A tryptophan in a loop, next to a proline, is the most distinctive residue of the site considered here on a bacterial CheW-like domain-containing protein. The site also takes in short strands and the C-terminal tail, and the binder is a 75-residue minibinder. All structures and binding effects described here come from computation, and none has been measured.

Target sequence: MQDKQSLREFQTQLADKLKLAQTADPASSKLGFVAGGRNWLVNLDQINEVVTVPGLTEAPWARPWFVGVASVRGALYGCTDLAAFLGLAEPMPAGESRLLLVHPRFGVNAAIRIERALGLRALSDLSPLPMPENTAPWEISHWRAGDEQSWVEISMQQLVAQPDFLEAGQ

Starting binder: RRRYPGKPRPYTPRERASHERLRKRMKRQLRRILAGPRPPTEEEIEDLLDEIFGSDEVREFIIDAAYNGIDLDAQ

Modelled complex:
């Protein structure tokens, strides 16, 4: 059922992948996204790809933020709802969302579920802001975009290194 | 989805012991999925679930209990 319904999801996934390939300079590009009602940036080189969420297989006894396992081209990734993991919101209900596949160099088979991808921003379009006091280890930079909105840059490396990240089971 | 059959019943002692063994094995395997050297395939996950649960009947019981209102964590 989920796989039969995935034609639209596949077409969206392909378009997202092609958009990233067409416009990305991985060394200088950051991907903007929404999670927990907040604007985030992540270096594109910390992400393997962005995909539409395929069907998720739930695991019994998982923490509330571990929303299941997803198949991407025959490989399975553990899926963490970012806002729920960070304590910002309940896990998102079923519906359209995106997965950020964490780059494999960080030693995890993980995908981060986000609310919405907002596209790429070049480093030249961002101005640094001071970090607030008491920032989390995964909050590595603070930026102002040209539209006066502020963005917190999240490090996937620091996120997946958190002690609880691998403890998806209760 | 199915009907909610009513208030969950407590586990028997045998069911509770089985639940705890399966719960601990699932916890260990979720960590292995996340921290393994590569993402597993669907076939490898099916083999893992068979190993953890022993048979499709036990797996269906766990899934059906969660869906039909037996509280797997209430013990």
């Amino acid at each position: 059922m989920q796989d039969k319904q995935s034609l639209r999801e596949f077409q969206t996934q392909l378009a997202d992948k092609l958009k990233l390939a067409q416009t990305a300079d991985p060394a200088s590009s950051k991907l903007g996204f929404v999670a927990g009602g907040r604007n985030w940036l992540v270096n594109l080189d910390q992400i393997n790809e962005v995909v539409t969420v395929p069907g998720l297989t739930e695991a019994p006894w998982a923490r509330p933020w571990f929303v299941g396992v997803a198949s991407v081209r025959g490989a399975l990734y553990g899926c963490t709802d970012l806002a729920a993991f960070l304590g910002l919101a309940e896990p998102m209900p079923a519906g359209e969302s995106r997965l950020l596949l964490v780059h494999p160099r960080f030693g995890v088979n993980a995908a981060i579920r986000i609310e919405r991808a907002l596209g790429l921003r070049a480093l030249s379009d961002l101005s640094p802001l001071p970090m607030p006091e008491n920032t989390a280890p995964w909050e590595i930079s603070h930026w102002r975009a040209g539209d006066e909105q502020s963005w917190v840059e999240i490090s996937m490396q620091q996120l997946v290194a958190q002690p609880d990240f691998l403890e998806a089971g209760q | 989805r199915r009907r909610y059959p009513g208030k969950p019943r407590p586990y028997t002692p045998r069911e509770r012991a089985s639940h705890e063994r399966l719960r601990k094995r699932m916890k260990r395997q979720l960590r292995r999925i996340l921290a393994g050297p590569r993402p597993p395939t669907e076939e490898e996950i099916e083999d893992l679930l068979d190993e953890i649960f022993g048979s499709d009947e036990v797996r269906e019981f766990i899934i059906d209990a969660a869906y039909n209102g037996i509280d797997l964590d209430a013990q």

The binder's first helix runs from target P60 and W61 past F66 to L166 and the tail. The following loop and the start of the second helix lie near target L76 and N109. Each mutant is built on and compared with the incumbent, the best design so far. Mutations always refer to the binder.

The first mutant is M26N+D73E. Binder M26 rests against target P60 and W61, while D73 has no lasting contact. Predicted affinity decreases sharply, and no reliable bound structure emerges. A short, polar asparagine is probably a poor cover for those two rings, although D73E is not tested separately.

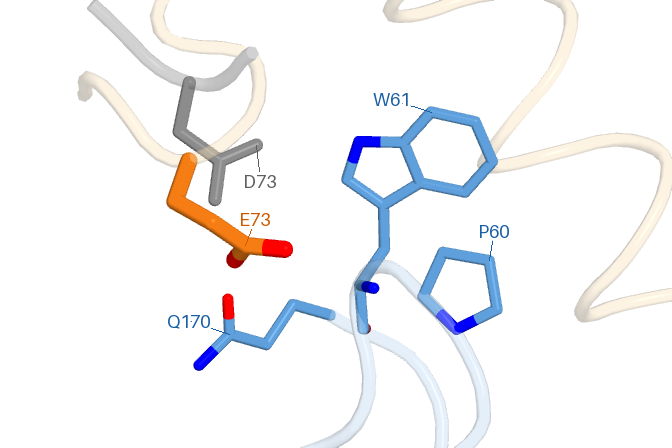
D73E overlaid on the earlier pose with target P60, W61 and Q170, showing the old side chain in gray, the new in orange and target residues in blue. These views use one predicted model apiece and draw its polar contacts as dashes; the description keeps to bonds found in a majority of the models.

In K27Q+P39Q+P40V+E42D, the lysine being replaced touches target G169 and Q170. P39 lies on target A75, Y77 and N109, P40 shares a backbone hydrogen bond with L76, and E42 bonds to S71 and touches L76. The set is predicted to be harmless but no better, so the incumbent stays. Q39, V40 and D42 only graze the target, while Q27 hydrogen-bonds to target E167 and binder R38 to Y77, perhaps offsetting the losses.

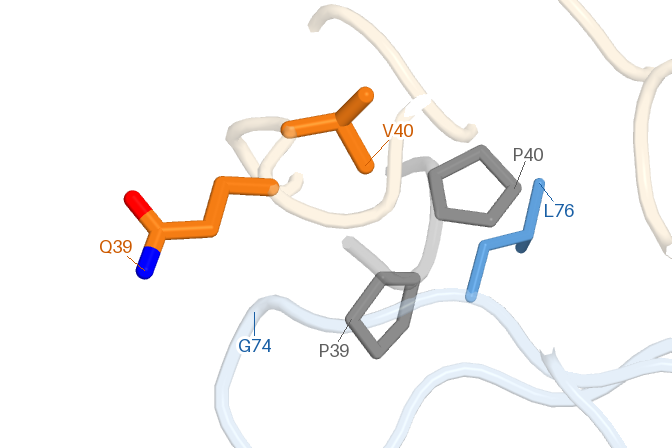
P39Q and P40V near target G74 and L76, with the old binder overlaid on the new pose.

H19L+A35R+E42A+G54E alters the residues touching target W61 (H19), L166 (A35), and S71 and L76 (E42), plus a glycine without steady contact. The combination is predicted to be very harmful, and the complex cannot be modelled with confidence. The old contacts do not single out a cause.

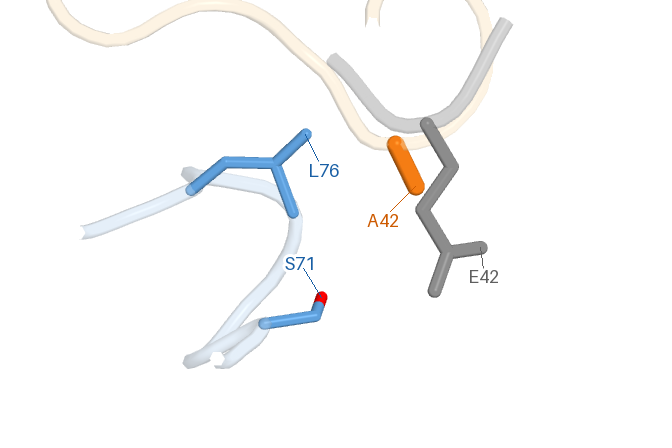
E42A with target S71 and L76.

R23Q+R31A replaces two arginines of the first helix. R23 lies against target W61 and hydrogen-bonds to the Q170 backbone; R31 touches L166 and forms a salt bridge with E167. Predicted affinity decreases greatly, leaving no dependable pose. Both replacements are shorter and uncharged, which plausibly weakens the hold on the target's acidic tail.

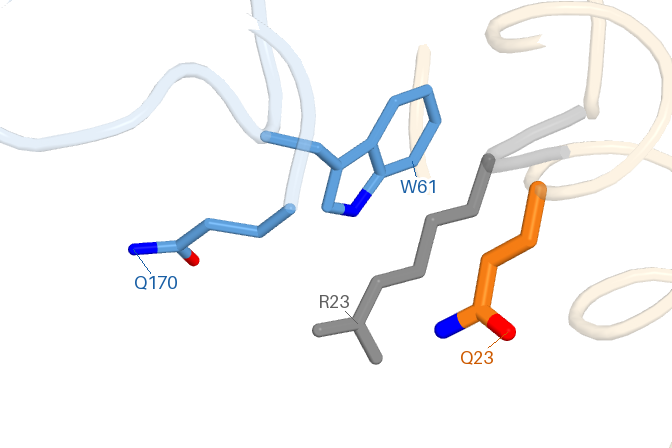
R23Q overlaid on the earlier pose with target W61 and Q170.

In H19L+I33F+G36A+I45Q, the original H19 touches target W61, I33 and G36 make backbone hydrogen bonds to N109, and I45 touches L76. Predicted affinity increases, and this mutant becomes the incumbent. F33 keeps the backbone bond and spreads over target V69, L76, Y77 and G78. L19 and Q45 retain their predecessors' partners, while A36 only brushes G107 and N109. The phenyl ring's coverage of the strand surface is the likeliest source of the gain, though no mutant isolates it.

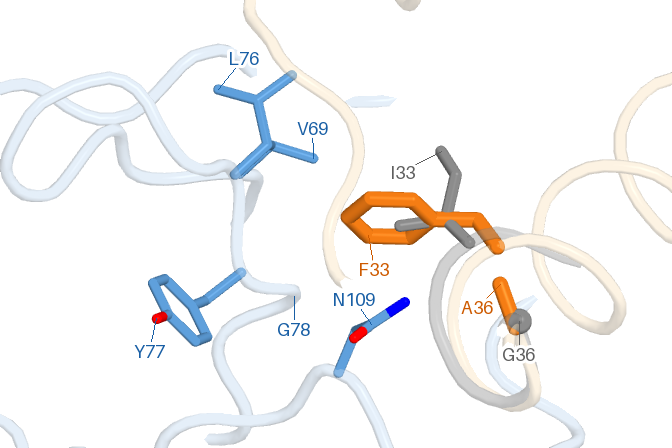
I33F and G36A with target V69, L76, Y77, G78 and N109.

L34Q+A66E changes a leucine seated among target F66, G78 and L166, with its backbone bonded to N109, and an alanine against P60. The pair is predicted to be severely harmful and yields no credible complex. Either mutation puts a polar group on a nonpolar surface, where shedding water is probably costly.

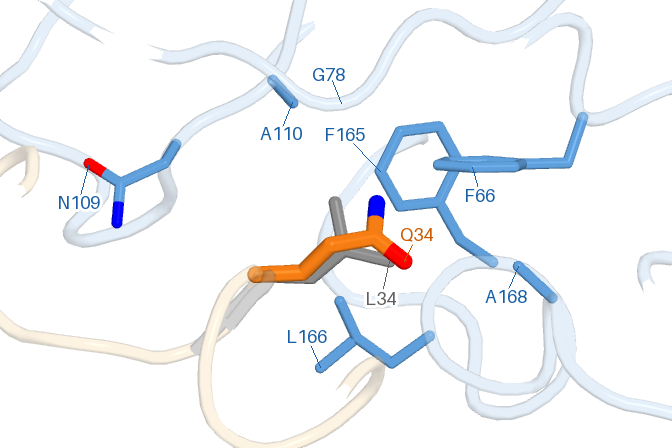
L34Q among target F66, G78, N109, A110 and L166.

L22F+R23K+F33L+A36G changes L22, which grazes target W61, and R23, which touches W61 and Q170. It also alters F33 on the strands and A36 at the edge of N109. Predicted affinity decreases steeply, with no reliable placement of the binder. Lysine keeps the charge but lacks arginine's flat guanidinium group, and leucine covers less than phenylalanine; either may matter.

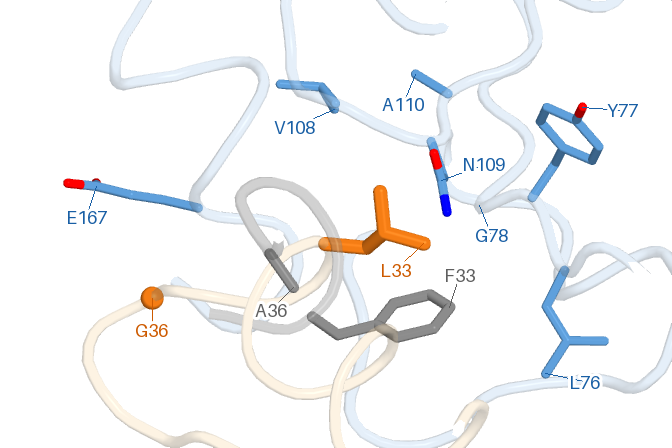
F33L and A36G with target L76, Y77, G78 and N109.

L22T+E42K replaces the leucine grazing target W61 and the glutamate hydrogen-bonded to S71. The pair is predicted to be harmless, and the incumbent is retained. T22 sits against W61, while K42 finds no steady partner. That a charge reversal is tolerated suggests the S71 bond contributes little.

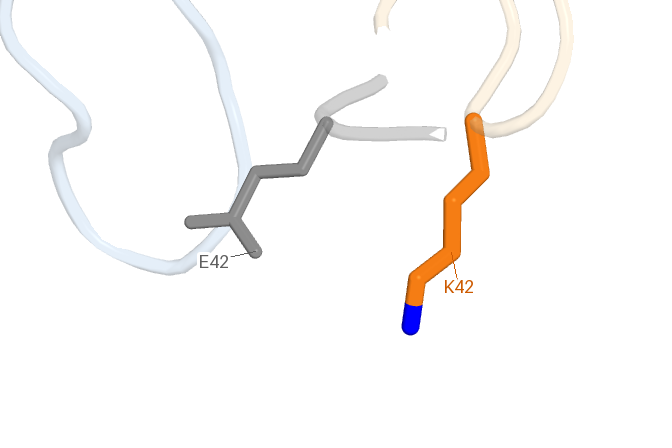
E42K, with the old binder overlaid on the new pose and no target residue close enough to draw.

F33I+P40T restores the original isoleucine in place of the ring covering target V69 and L76 through G78, and replaces the proline touching and backbone-bonded to L76. Predicted affinity decreases heavily, and the pose becomes uncertain. Reduced strand coverage and a looser loop may combine here, since the starting design had a defined pose with I33.

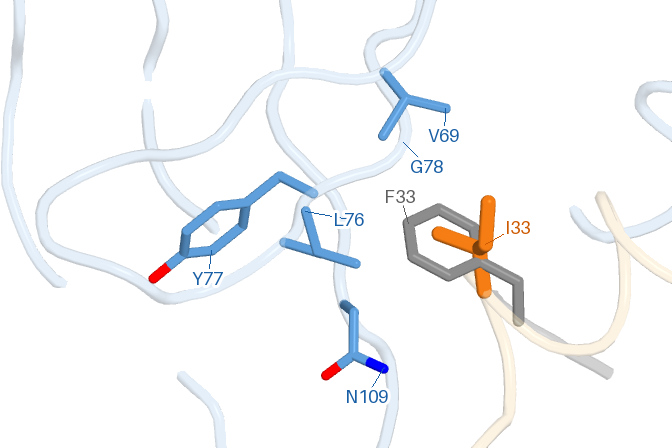
F33I with target V69, L76, Y77, G78 and N109.

A36D+P39G+T41D+E42D remodels the loop and the start of the second helix. P39 rests on target A75, Y77 and N109, E42 bonds to S71, and A36 and T41 make only glancing contacts. Predicted affinity is essentially unchanged, and the mutations are not kept. D36 and G39 skim N109, D41 and D42 lack steady partners, and binder F33 and R38 lose their backbone bonds to N109. Binder P37 now reaches target P104 and G107, suggesting an adaptable edge of the interface.

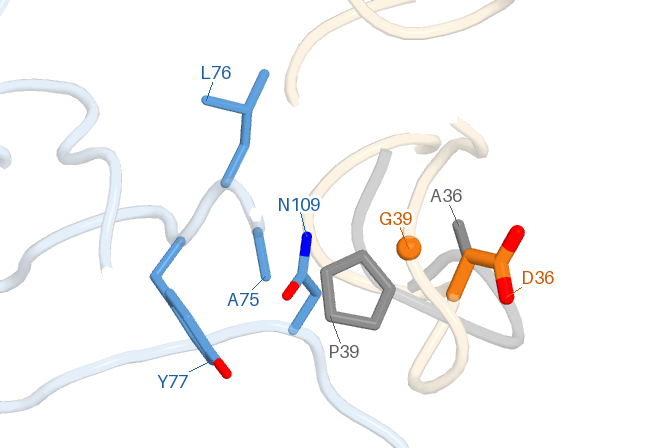
P39G and A36D with target A75, L76, Y77 and N109.

L34I+I63A swaps the leucine among target F66, G78 and L166 for its isomer and trims an isoleucine that grazes P60. The pair is predicted to be harmful. I34 keeps F66 and the N109 backbone bond but loses G78 and L166, and A63 has no steady contact. Branching closer to the backbone probably fits this hollow less well, even with similar hydrophobicity.

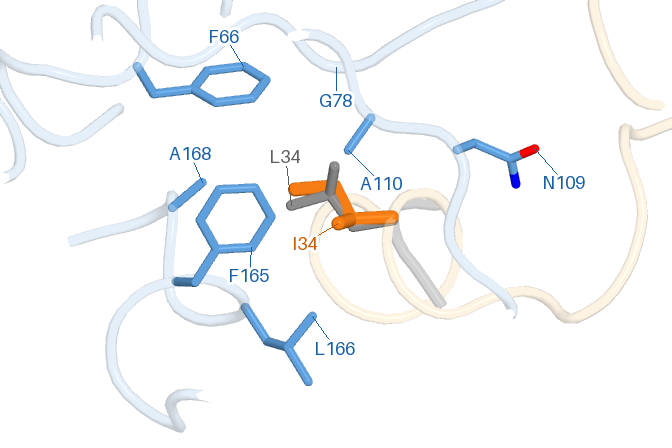
L34I among target F66, G78, N109 and L166.

L22I+L34T+A35Y+P40K changes the same leucine, along with light contacts to target W61 (L22) and to G107 and L166 (A35), and the proline on L76. Predicted affinity decreases drastically, and no trustworthy complex forms in the model. A small, polar, branched threonine would be expected to underfill the hollow at F66, though the other mutations may contribute.

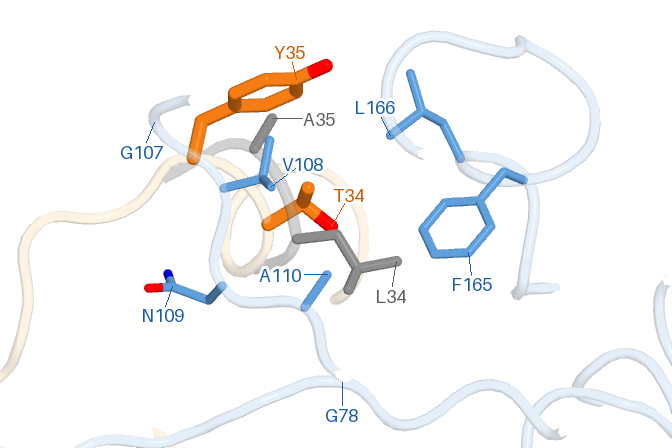
L34T and A35Y with target G78, G107, N109, A110 and L166.

R1N+R23W exchanges a terminal arginine without steady contact and the arginine bridging target W61 and Q170. This mutant is predicted to be very harmful and has no well-defined pose. R23W is the likelier cause: an indole offers a flat face, but lacks the charge and flexible reach that seem to suit the target's tail.

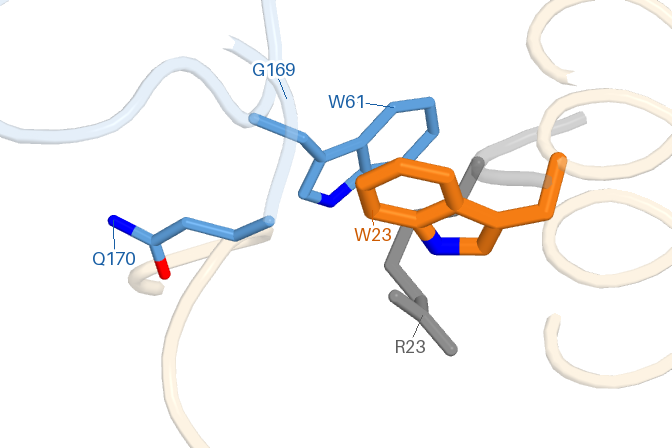
R23W overlaid on the earlier pose with target W61, G169 and Q170.

F53E+D56K lies in the second helix, where F53 touches target P60 and D56 has no steady partner. Predicted affinity increases greatly, making this mutant the incumbent. The pose shifts: K56 lies along P60 and hydrogen-bonds to the backbone of target E58, while E53 makes no lasting contact. Binder L34 regains target A110 and A35 regains L166, although F33 loses V69 and its backbone bond to N109. Lysine plausibly suits this spot because its carbon chain can cover proline while its positive tip approaches an acidic residue, but the two mutations are not separated.

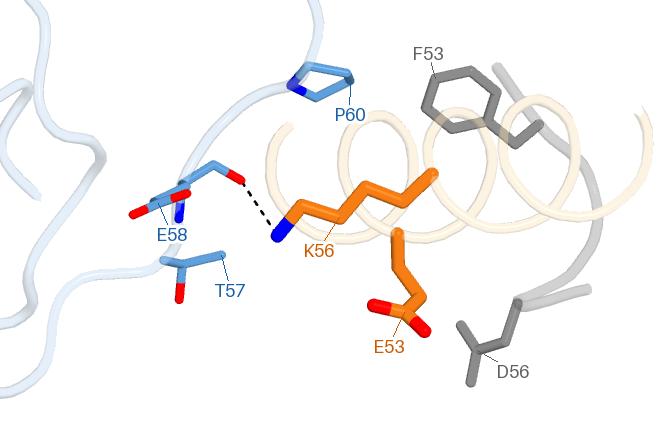
D56K and F53E near target T57, E58 and P60, with the old binder overlaid on the new pose.

R23T+K27H+F33W+Q45Y alters contacts to target W61 and Q170 (R23), G169 (K27), and L76, Y77 and N109 (F33). Q45 now touches target A75 and L76 and bonds to the L76 backbone. Predicted affinity decreases sharply, without a convincing pose. Threonine probably cannot span W61 and Q170, and larger rings at 33 and 45 may crowd L76.

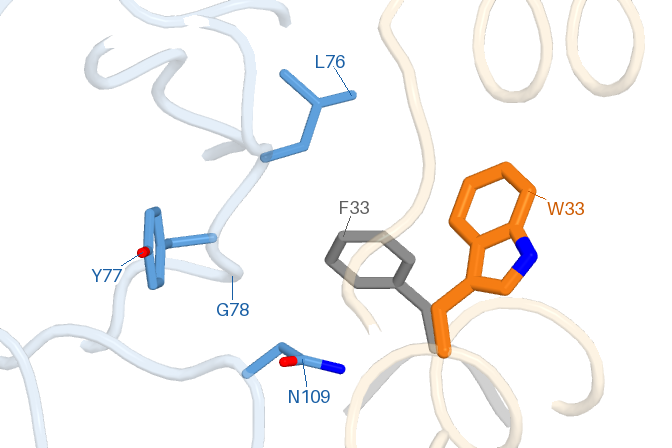
F33W with target L76, Y77, G78 and N109.

F33H+A35E replaces the phenylalanine on target L76, Y77 and N109 and the alanine on L166. The pair is predicted to be strongly harmful, and the binder cannot be placed reliably. Histidine is smaller and more polar than phenylalanine, and the glutamate may be repelled by target E167.

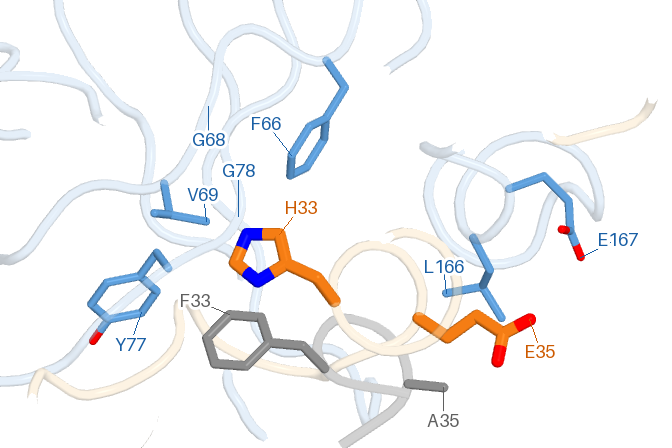
F33H and A35E overlaid on the earlier pose with target F66, V69, Y77, L166 and E167.

In L19M+L34A, the old L19 only skims target W61, whereas L34 contacts F66, G78, A110 and L166 and bonds to the N109 backbone. Predicted affinity decreases greatly, again with no dependable structure. Alanine likely leaves the hollow empty, consistent with every other replacement of L34.

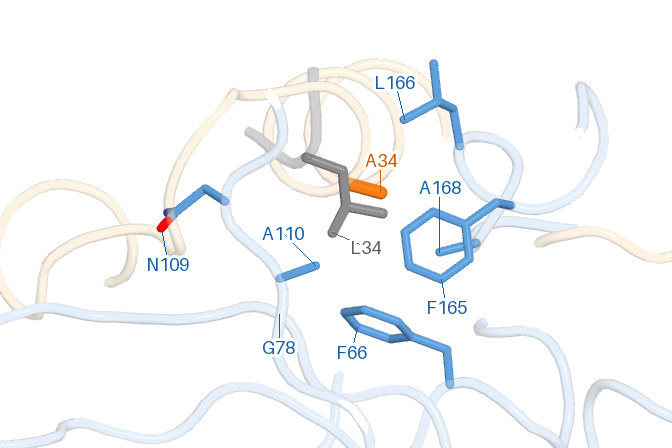
L34A overlaid on the earlier pose with target F66, G78, N109, A110 and L166.

A35K+A36V enlarges the alanine on target L166 and its neighbor, which brushes G107, V108 and N109. The pair is predicted to be harmless, with no gain over the incumbent. K35 still touches L166 and V36 remains marginal, while binder R31 loses L166. The added bulk probably points largely into solvent.

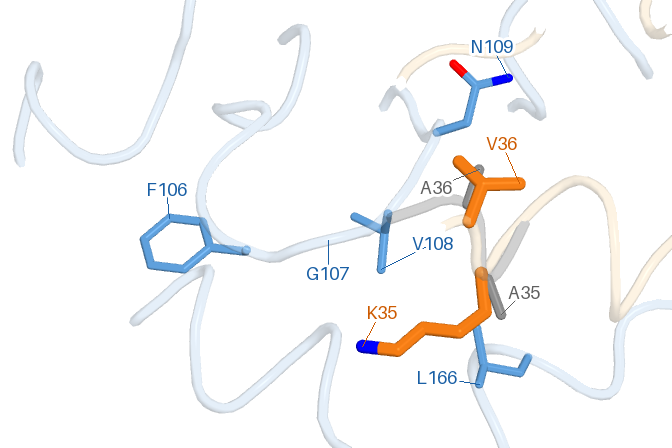
A35K and A36V with target F106, G107, V108, N109 and L166.

The best design overall carries H19L+I33F+G36A+I45Q and F53E+D56K. Its predicted affinity is far above that of the start, and its interface is modelled with confidence.

Final binder: RRRYPGKPRPYTPRERASLERLRKRMKRQLRRFLAAPRPPTEEEQEDLLDEIEGSKEVREFIIDAAYNGIDLDAQ

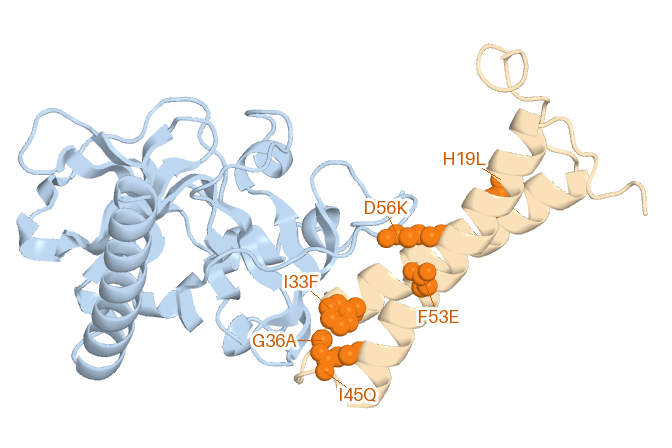
The final complex, with the target in pale blue, the binder in pale orange and side chains that differ from the start as orange spheres.

For this target, the predictions favor a helix with a nonpolar center and basic flanks. Binder position 34 wants leucine in the hollow formed by target F66, G78, A110 and L166, and position 33 phenylalanine over L76 and Y77. Position 23 favors arginine between target W61 and Q170. M26 on target P60 and the R31 salt bridge to E167 appear worth keeping, as does the untested L30 against A59, F66 and A168. In the second helix, the predictions favor lysine at 56 beside target E58 and P60, together with glutamate at 53, and Q45 supplies a bond to the L76 backbone.

Most of these preferences are inferred from combined mutations. The predictions argue against replacing R23, putting polar residues at 26, placing small, polar or β-branched ones at 34, and exchanging F33 for another ring or an aliphatic side chain. Binder positions 22, 36, 39, 41 and 42 accept some substitutions, but those bring no predicted gain.